# Side chains at the interface of a minibinder and an MPN domain

The target is an MPN domain-containing protein from Monodopsidaceae, possibly a single domain of it: MVELQALPTLKILLHTAKYPHAEVCGLLLGPVNDVPIIDDAVPLFHHITVGPLMETAFLMVEQYANSEGKRLAGFYHAAAQANGPETHPFMVTLVGKELASHRPDAILLRVKNEALSSRAAVPFEVLPLPGVEGAPKVEPVTVSPRGIQAFDQVSGNGKFAACRSLVDMDEHFDDARRDFRNRHIGDYL

The starting design is a 64-residue minibinder: MKLTKEMVKELKKYFSKEELKSEVAKGTIKLVNYVQNLGPGSDELIQAILDSSDQSLKYIDEDN

Structure prediction before any mutation:
């Protein structure tokens, strides 16, 4: 039902691989039409982020989406992969509820950490945003094989030029020359 | 997306007031520096950032 295209697949997987000891999150973009397609992702945070920095990040992504003729389609989240404590997904609970109040058709895309090292399983699941009544806990997602294959190719030696080059909003605020739009990531597809 | 009282109340289940205020302060400093590097005419934007930071700190300090 939901289609996750190759570009957002690659960006999300690179984000999780870049910060394996942290929660990561970001926003999902799709076309404004009624097709349930996710065609881009914007990495946001690898730290807990509250207050005006969080607010500004969301405004900047909204402006980017509008300038591209796209909509905010959802929010992605990955828990810390290695040695992280089992943590409550605060960004899911808080940001997801706020997004749902404005975009009730928005999705939560959860990265399945166990599947990150495996090509035998889809590494994503679609969940309803928190506070959406009666929705199924897990929905299927169609994932482009091309994005997963590209991630496997760039990650095959344990060192990732593509991972290092991926920029999230945390990094953009530290150095505005680092472009959170990550237009270069498509070159790896 | 603005930080709300409800968001703060949820975060306090897991973080201390001091941790939350530290994160707000760090993010505010980062954002002010970012905006200052955009060029002249940033004073109104910086004030808006500081006002948002003050509101977040108020919510964190409230007993709830």
């Amino acid at each position: 039902m939901v289609e996750l295209q190759a570009l957002p697949t690659l960006k999300i997987l690179l984000h999780t691989a870049k910060y394996p000891h942290a929660e990561v999150c970001g926003l999902l973009l799709g076309p404004v039409n009624d097709v349930p397609i996710i065609d881009d992702a914007v990495p946001l945070f690898h730290h807990i982020t509250v207050g005006p920095l969080m607010e500004t990040a969301f405004l900047m992504v909204e402006q980017y989406a509008n300038s591209e003729g796209k909509r905010l389609a959802g929010f992605y989240h990955a828990a810390a992969q290695a040695n992280g404590p089992e943590t409550h997904p605060f960004m899911v609970t808080l940001v997801g509820k706020e997004l749902a109040s404005h975009r009730p058709d928005a999705i939560l895309l959860r990265v399945k950490n166990e599947a990150l090292s495996s090509r035998a399983a889809v590494p994503f699941e679609v969940l309803p945003l928190p506070g959406v009544e009666g929705a199924p806990k897990v929905e299927p997602v169609t994932v482009s094989p091309r994005g997963i294959q590209a991630f496997d190719q760039v990650s095959g030696n344990g060192k990732f030029a593509a991972c290092r080059s991926l920029v999230d909003m945390d990094e953009h605020f530290d150095d505005a020359r680092r472009d959170f739009r990550n237009r270069h990531i498509g070159d790896y597809l | 997306m603005k930080l709300t009282k409800e968001m703060v109340k949820e975060l306090k289940k897991y973080f201390s007031k001091e941790e939350l205020k530290s994160e707000v302060a760090k993010g505010t400093i980062k954002l002010v520096n970012y905006v200052q590097n955009l060029g002249p005419g940033s004073d109104e934007l910086i004030q808006a950032i500081l006002d948002s930071s003050d509101q977040s700190l108020k919510y964190i300090d409230e007993d709830n």

The site centers on the target's Ile48–Gly51 loop and the helix beginning at Pro52. One flank holds Phe90, Leu94 and Glu98, and the other runs from Asp170 to Ala176. Every structure and outcome here is computed, and none has been measured in an assay. Each variant is built from, and compared with, the best design so far, called the working design.

## The central helices and their surroundings

The first variant combines Glu23→Tyr, Leu31→Lys and Ile49→Val. Originally, Glu23 touches the target's Ile48, Leu31 sits against its Pro52, Leu53, Thr56 and Phe173, and Ile49 meets its Pro52. Following these substitutions, the complex shows severely impaired predicted binding and has no reliable arrangement. Charge in the nonpolar surroundings of Leu31 is a plausible cause, but the changes cannot be separated.

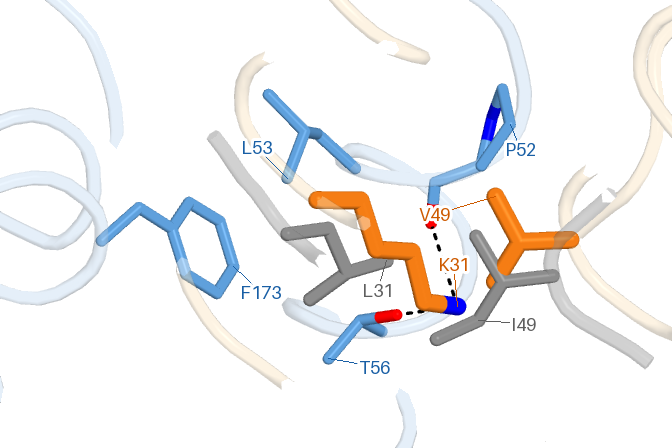
Leu31→Lys and Ile49→Val near the target's Pro52, Leu53, Thr56 and Phe173, with old side chains gray, new ones orange and target residues blue. In every panel, a dashed line is a polar contact in that particular model; a bond that most other predictions lack is treated as absent in the text.

Tyr34→Glu replaces a ring that hydrogen-bonds to the target's His172 and lies against its Phe173 and Ala176. This variant is predicted to associate far less readily, and its placement is uncertain. Glutamate probably cannot replace the ring's broad contact, and it brings negative charge toward the target's Asp174.

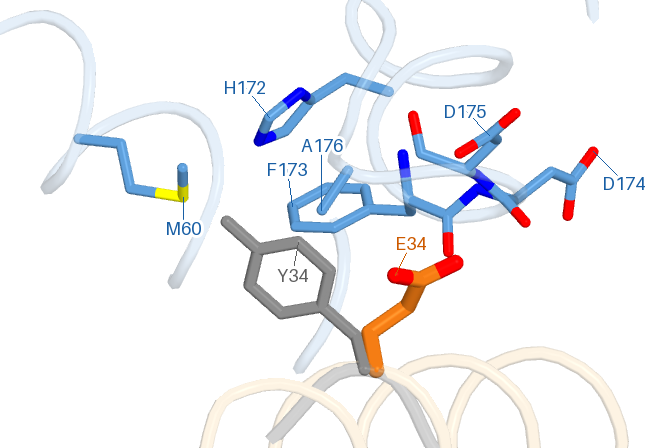
Tyr34→Glu, laid onto the earlier pose, beside the target's Met60, His172, Phe173 and Ala176.

Leu20→Glu alters a residue that only grazes the target's Val50. Modelled with the target, the variant is seemingly a weaker binder, with no dependable pose. So marginal a contact explains little; the leucine may help support the binder's own fold.

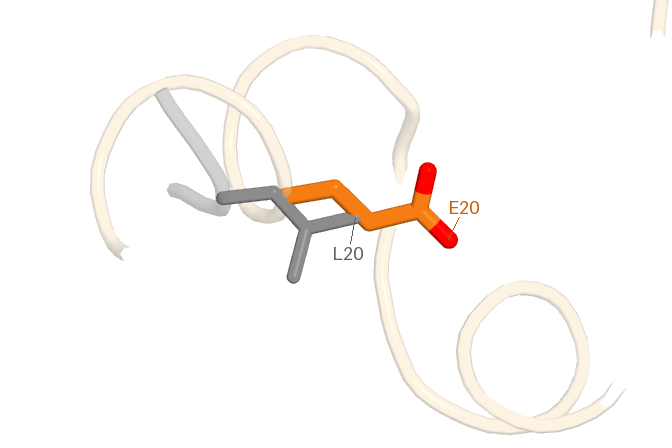
Leu20→Glu, with no target residue close enough to draw.

Next come Glu10→Arg, Ser53→Arg and Ser56→Pro. Glu10 rests on the target's Thr93 and Leu94, while the serines brush its Pro52 and Gly51, respectively. Against the target, the variant performs far worse in prediction and finds no settled position. Proline could disrupt the binder's third helix, although either arginine may contribute.

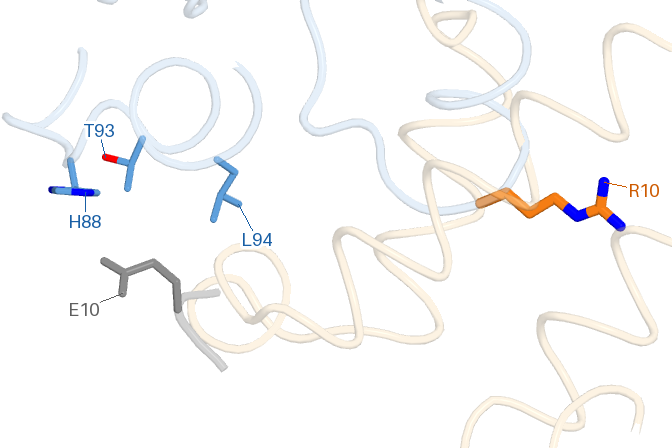
Glu10→Arg, laid onto the earlier pose, near the target's His88, Thr93 and Leu94.

## The binder's N-terminus and the two flanks

Lys2→Thr, Leu3→Lys and Met7→Glu arrive together. Lys2 touches the target's Glu55, Leu3 meets its Gly51 and makes a backbone hydrogen bond to Glu55, and Met7 covers its Leu94 and Glu98. With these substitutions, predicted binding appears essentially unaffected, so the working design stays. Binder residues 1–3 let go of the target, and Glu7 keeps only the contact with Leu94. Meanwhile, the binder's Leu11 reaches target Val50, and its Lys30 pairs with target Asp170. Either the N-terminal contacts matter little or these gains offset their loss.

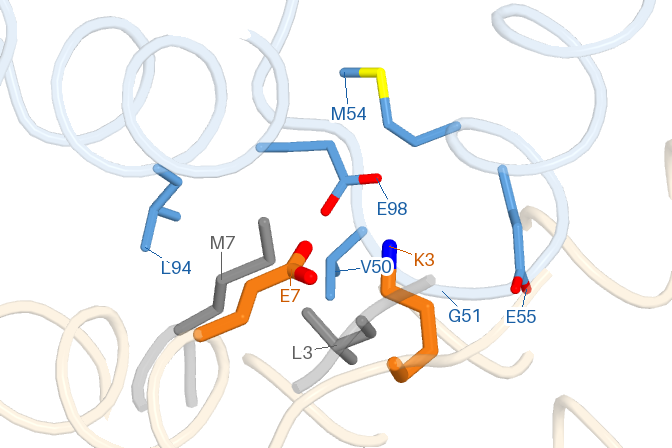
Leu3→Lys and Met7→Glu near the target's Gly51, Glu55, Leu94 and Glu98.

Met7→Val, Glu10→His and Tyr34→Trp span both flanks, changing residues that touch the target's Leu94 and Glu98, Thr93 and Leu94, and His172 region, respectively. The resulting complex shows impaired predicted binding. Trp34 preserves the tyrosine's contacts and adds the target's Met60. However, Val7 no longer reaches target Glu98, and both His10 and Leu11 lose target Leu94. Looser packing along the first helix may be responsible, but no substitution is tested alone.

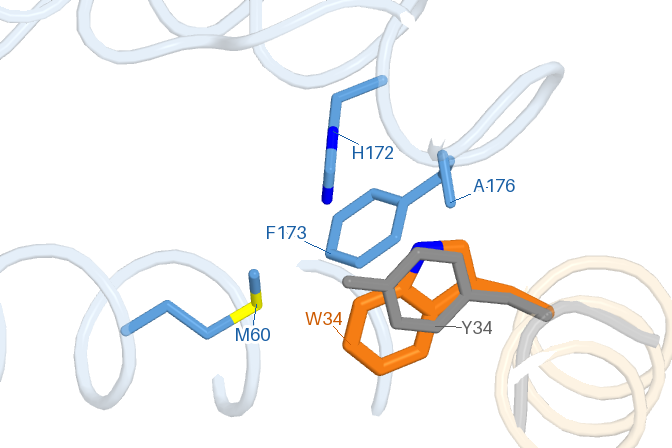
Tyr34→Trp among the target's Met60, His172, Phe173 and Ala176.

Lys30→Phe changes a side chain that lies along the target's Phe173 and forms a salt bridge with its Asp174. The variant is expected to associate less readily, and its pose is unresolved. Lysine offers both a nonpolar stem and a positive tip; phenylalanine presumably leaves the acidic neighborhood without a partner.

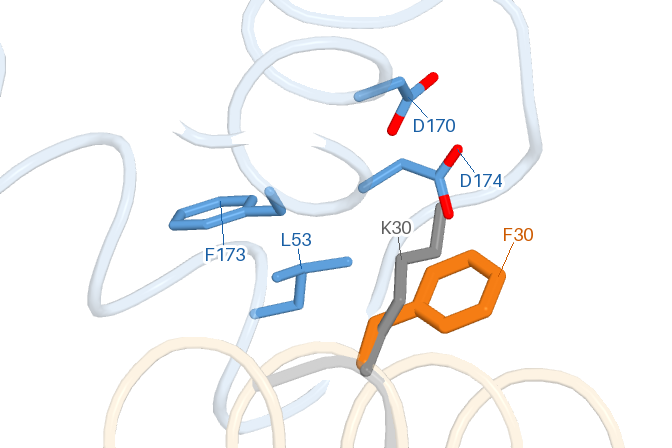
Lys30→Phe near the target's Leu53, Asp170, Phe173 and Asp174.

## Around the target's Pro52 and Leu53

Leu31→Arg changes only the leucine nestled among the target's Pro52, Leu53, Thr56 and Phe173. In the model, this is a much weaker binder with no reliable placement. A large charged group is probably costly to shield from water in this mostly hydrophobic patch.

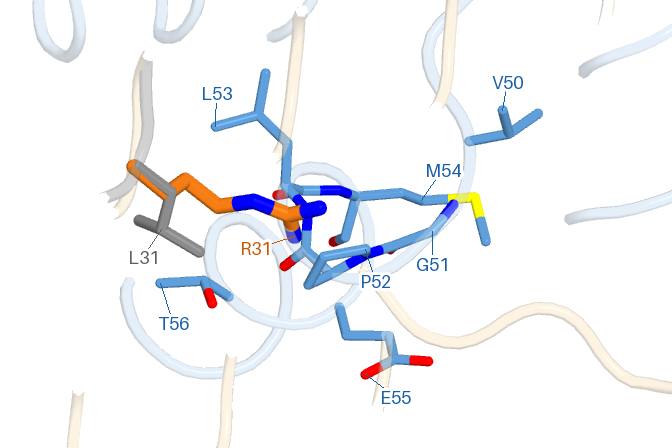
Leu31→Arg, laid onto the earlier pose, beside the target's Val50–Thr56 segment.

Gly27→Leu adds a side chain where the binder only just meets the target's Leu53. Its predicted performance falls far below that of the working design, and no clear pose emerges. Glycine likely lets the second helix approach closely, leaving no room for leucine.

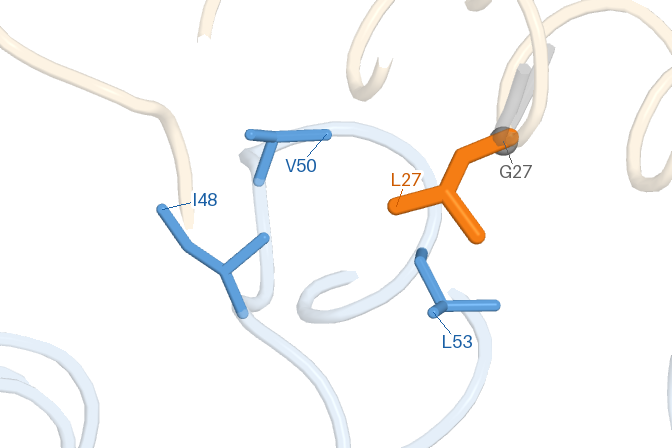
Gly27→Leu near the target's Ile48, Val50 and Leu53.

Leu31→Met returns to the leucine between the target's Pro52 and Phe173. In its presence, computed binding appears about the same, and leucine is retained. Met31 keeps the target's Leu53, Thr56 and Phe173 but loses Pro52, which the binder's Ser52 now touches. Lys30 also gains a salt bridge to target Asp170. A flexible hydrophobic side chain evidently can serve here.

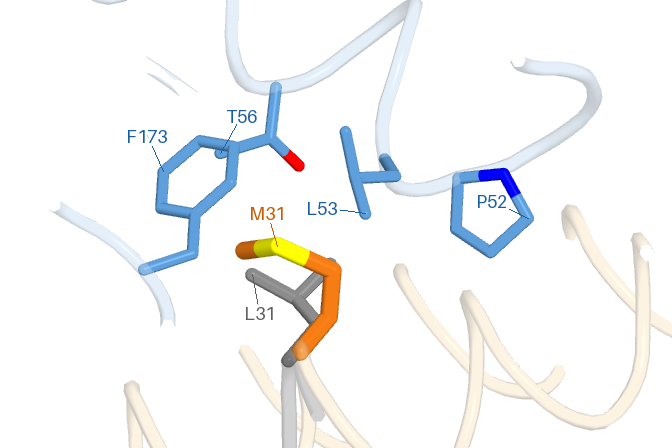
Leu31→Met with the target's Pro52, Leu53, Thr56 and Phe173.

Leu3→Trp, Glu23→Gly and Lys30→Phe alter contacts with the target's Gly51 and Glu55, Ile48, and Phe173 and Asp174, respectively. Following these changes, predicted binding is greatly impaired and the arrangement is uncertain. Phe30 is unfavorable alone, but the larger drop suggests an added cost from Trp3, from helix-destabilizing Gly23, or from both.

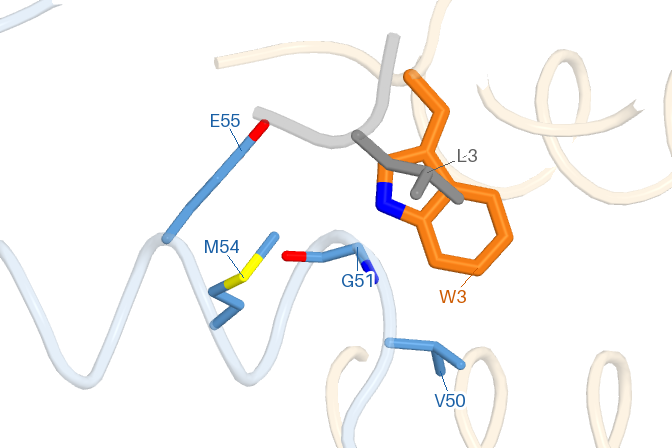
Leu3→Trp near the target's Val50, Gly51, Met54 and Glu55.

Ile49→Trp enlarges a third-helix residue resting on the target's Pro52. The variant is predicted to associate much less readily, without a trustworthy pose. The bulky indole may not fit between the helix and that rigid proline.

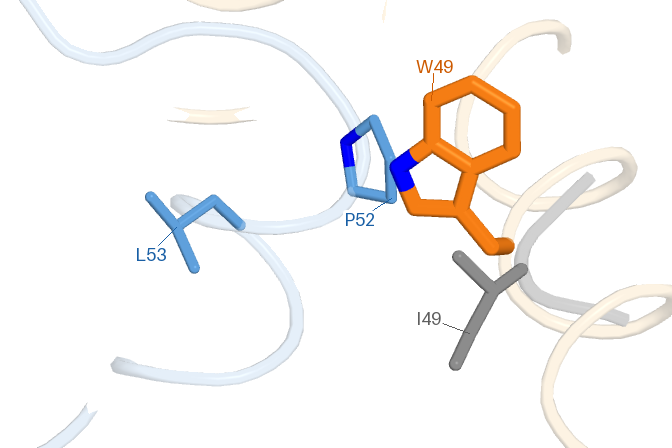
Ile49→Trp, laid onto the earlier pose, near the target's Pro52 and Leu53.

## From the target's Phe90 to its Ile48–Glu55 segment

Tyr14→Glu replaces a first-helix ring that contacts the target's His88. Modelled in complex, the variant is seemingly a much stronger binder, and it becomes the working design. Glu14 lies against the target's Phe90. The binder's Leu11 gains target Val50 and its Lys30 pairs with target Asp170, while Leu3 loses its backbone hydrogen bond to target Glu55. Removing the ring may let the helix settle better. Yet both of those gained contacts also occur in a variant with unchanged predicted binding, so they do not fully explain the result.

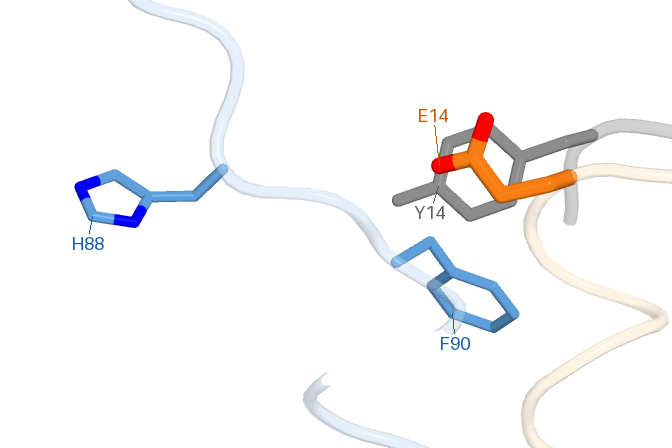
Tyr14→Glu beside the target's His88 and Phe90.

Leu31→Glu puts an acid in place of the leucine against the target's Leu53 and Phe173. This variant performs far worse in prediction and cannot be placed with confidence. Taken with arginine and methionine, it suggests that the position needs hydrophobic packing and rejects charge of either sign.

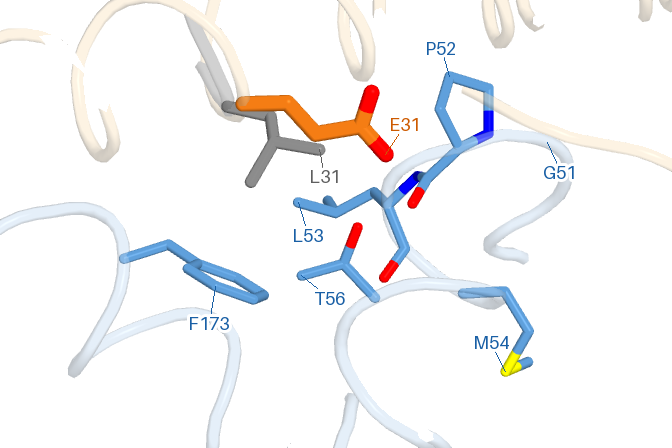
Leu31→Glu, laid onto the earlier pose, near the target's Pro52, Leu53, Thr56 and Phe173.

Glu23→Val accompanies Ala48→Glu and Leu57→Phe. Glu23 touches the target's Ile48, whereas the other two make no lasting target contact. With these substitutions, predicted binding appears enhanced, and all three enter the working design. Val23 meets both Ile48 and Thr49 of the target; the binder's Glu48 and Phe57 still make no stable contact. A compact nonpolar group plausibly suits this loop, though the other changes could act through the binder's fold.

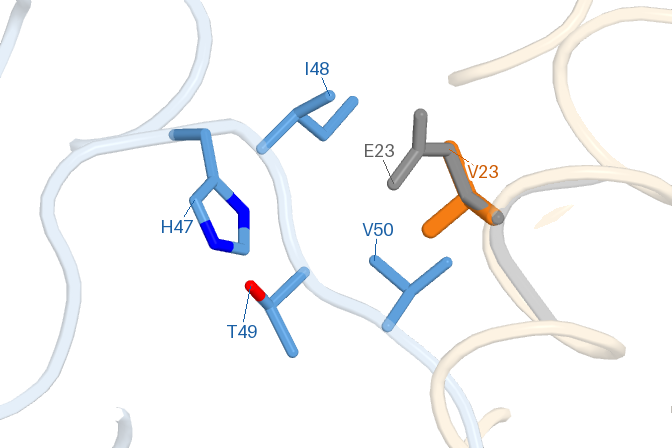
Glu23→Val beside the target's His47, Ile48, Thr49 and Val50.

Ser52→Asp changes a binder residue that touches the target's Pro52 and hydrogen-bonds to its Glu55. The complex then shows impaired predicted binding. Asp52 keeps the proline contact but sits close to the negative Glu55, probably exchanging a hydrogen bond for repulsion.

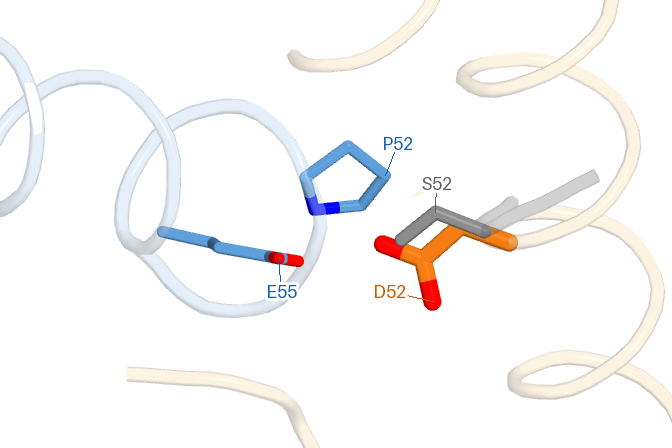
Ser52→Asp near the target's Pro52 and Glu55.

Val23→Leu lengthens the side chain against the target's Ile48 and Thr49. The variant is expected to associate far less readily. Leu23 retains only Ile48. The binder's Met1 loses target Phe58, and its Leu3 loses target Val50 and Gly51. New contacts from Glu14 to target His88 and from Lys30 to the backbone of target Asp170 do not appear to compensate. Leucine's shape may shift the whole binder, so hydrophobicity alone seems insufficient.

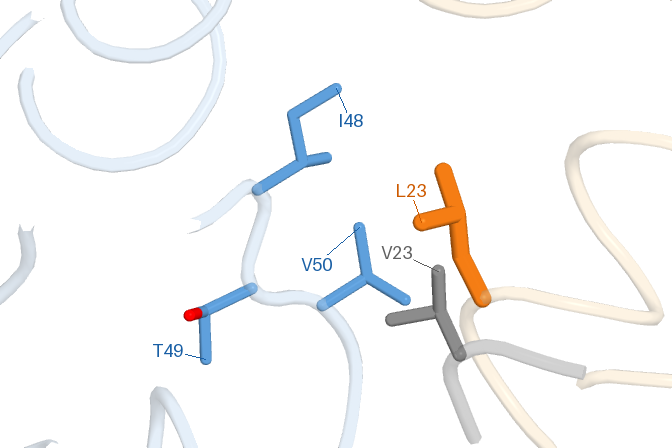
Val23→Leu beside the target's Ile48, Thr49 and Val50.

Val24→Arg replaces a residue lightly touching the target's Val50 and Pro52. The modelled variant is seemingly a much weaker binder. Arg24 makes no persistent target contact. The binder's Met1 trades the target's Phe58 and Val95 for Leu94 and backbone hydrogen bonds to Glu55 and Glu98, and Lys2 loses target Glu55. A long charged side chain probably disturbs how the binder sits over this nonpolar loop.

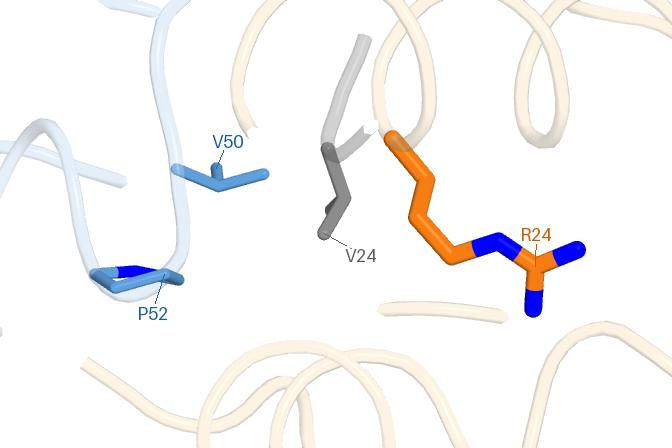
Val24→Arg near the target's Val50 and Pro52.

## The whole interface

The best design carries Tyr14→Glu, Glu23→Val, Ala48→Glu and Leu57→Phe. It has a confidently modelled interface and is predicted to bind far better than the starting design.

Its sequence is: MKLTKEMVKELKKEFSKEELKSVVAKGTIKLVNYVQNLGPGSDELIQEILDSSDQSFKYIDEDN

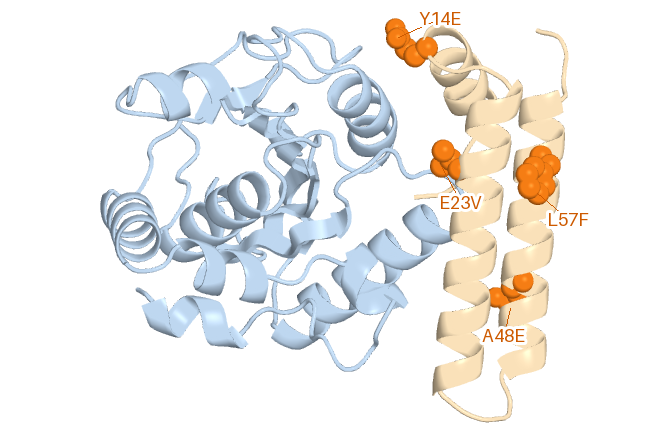
The final complex, with the target pale blue, the binder pale orange and side chains that differ from the start as orange spheres.

The predictions favor a hydrophobic center, with leucine or methionine at binder position 31 against the target's Leu53, Thr56 and Phe173. Around it they favor a close fit from the binder's Gly27, Val23, Val24 and Ile49. On one flank, the preferred residues are an aromatic hydrogen-bond partner at position 34 for target His172 and Lys30 for target Asp170 and Asp174. On the other, glutamate is favored over tyrosine at position 14, beside target Phe90. The binder's Met7, Leu11 and Phe15 supply nonpolar packing nearby, though their individual contributions are untested. Position 52 appears to suit a neutral hydrogen-bond donor facing target Glu55.

The models argue against charge at binder position 31, acids at 20, 34 or 52, phenylalanine at 30, arginine at 24, and added bulk at 27 or 49. Even the small step from valine to leucine at 23 carries a large predicted cost.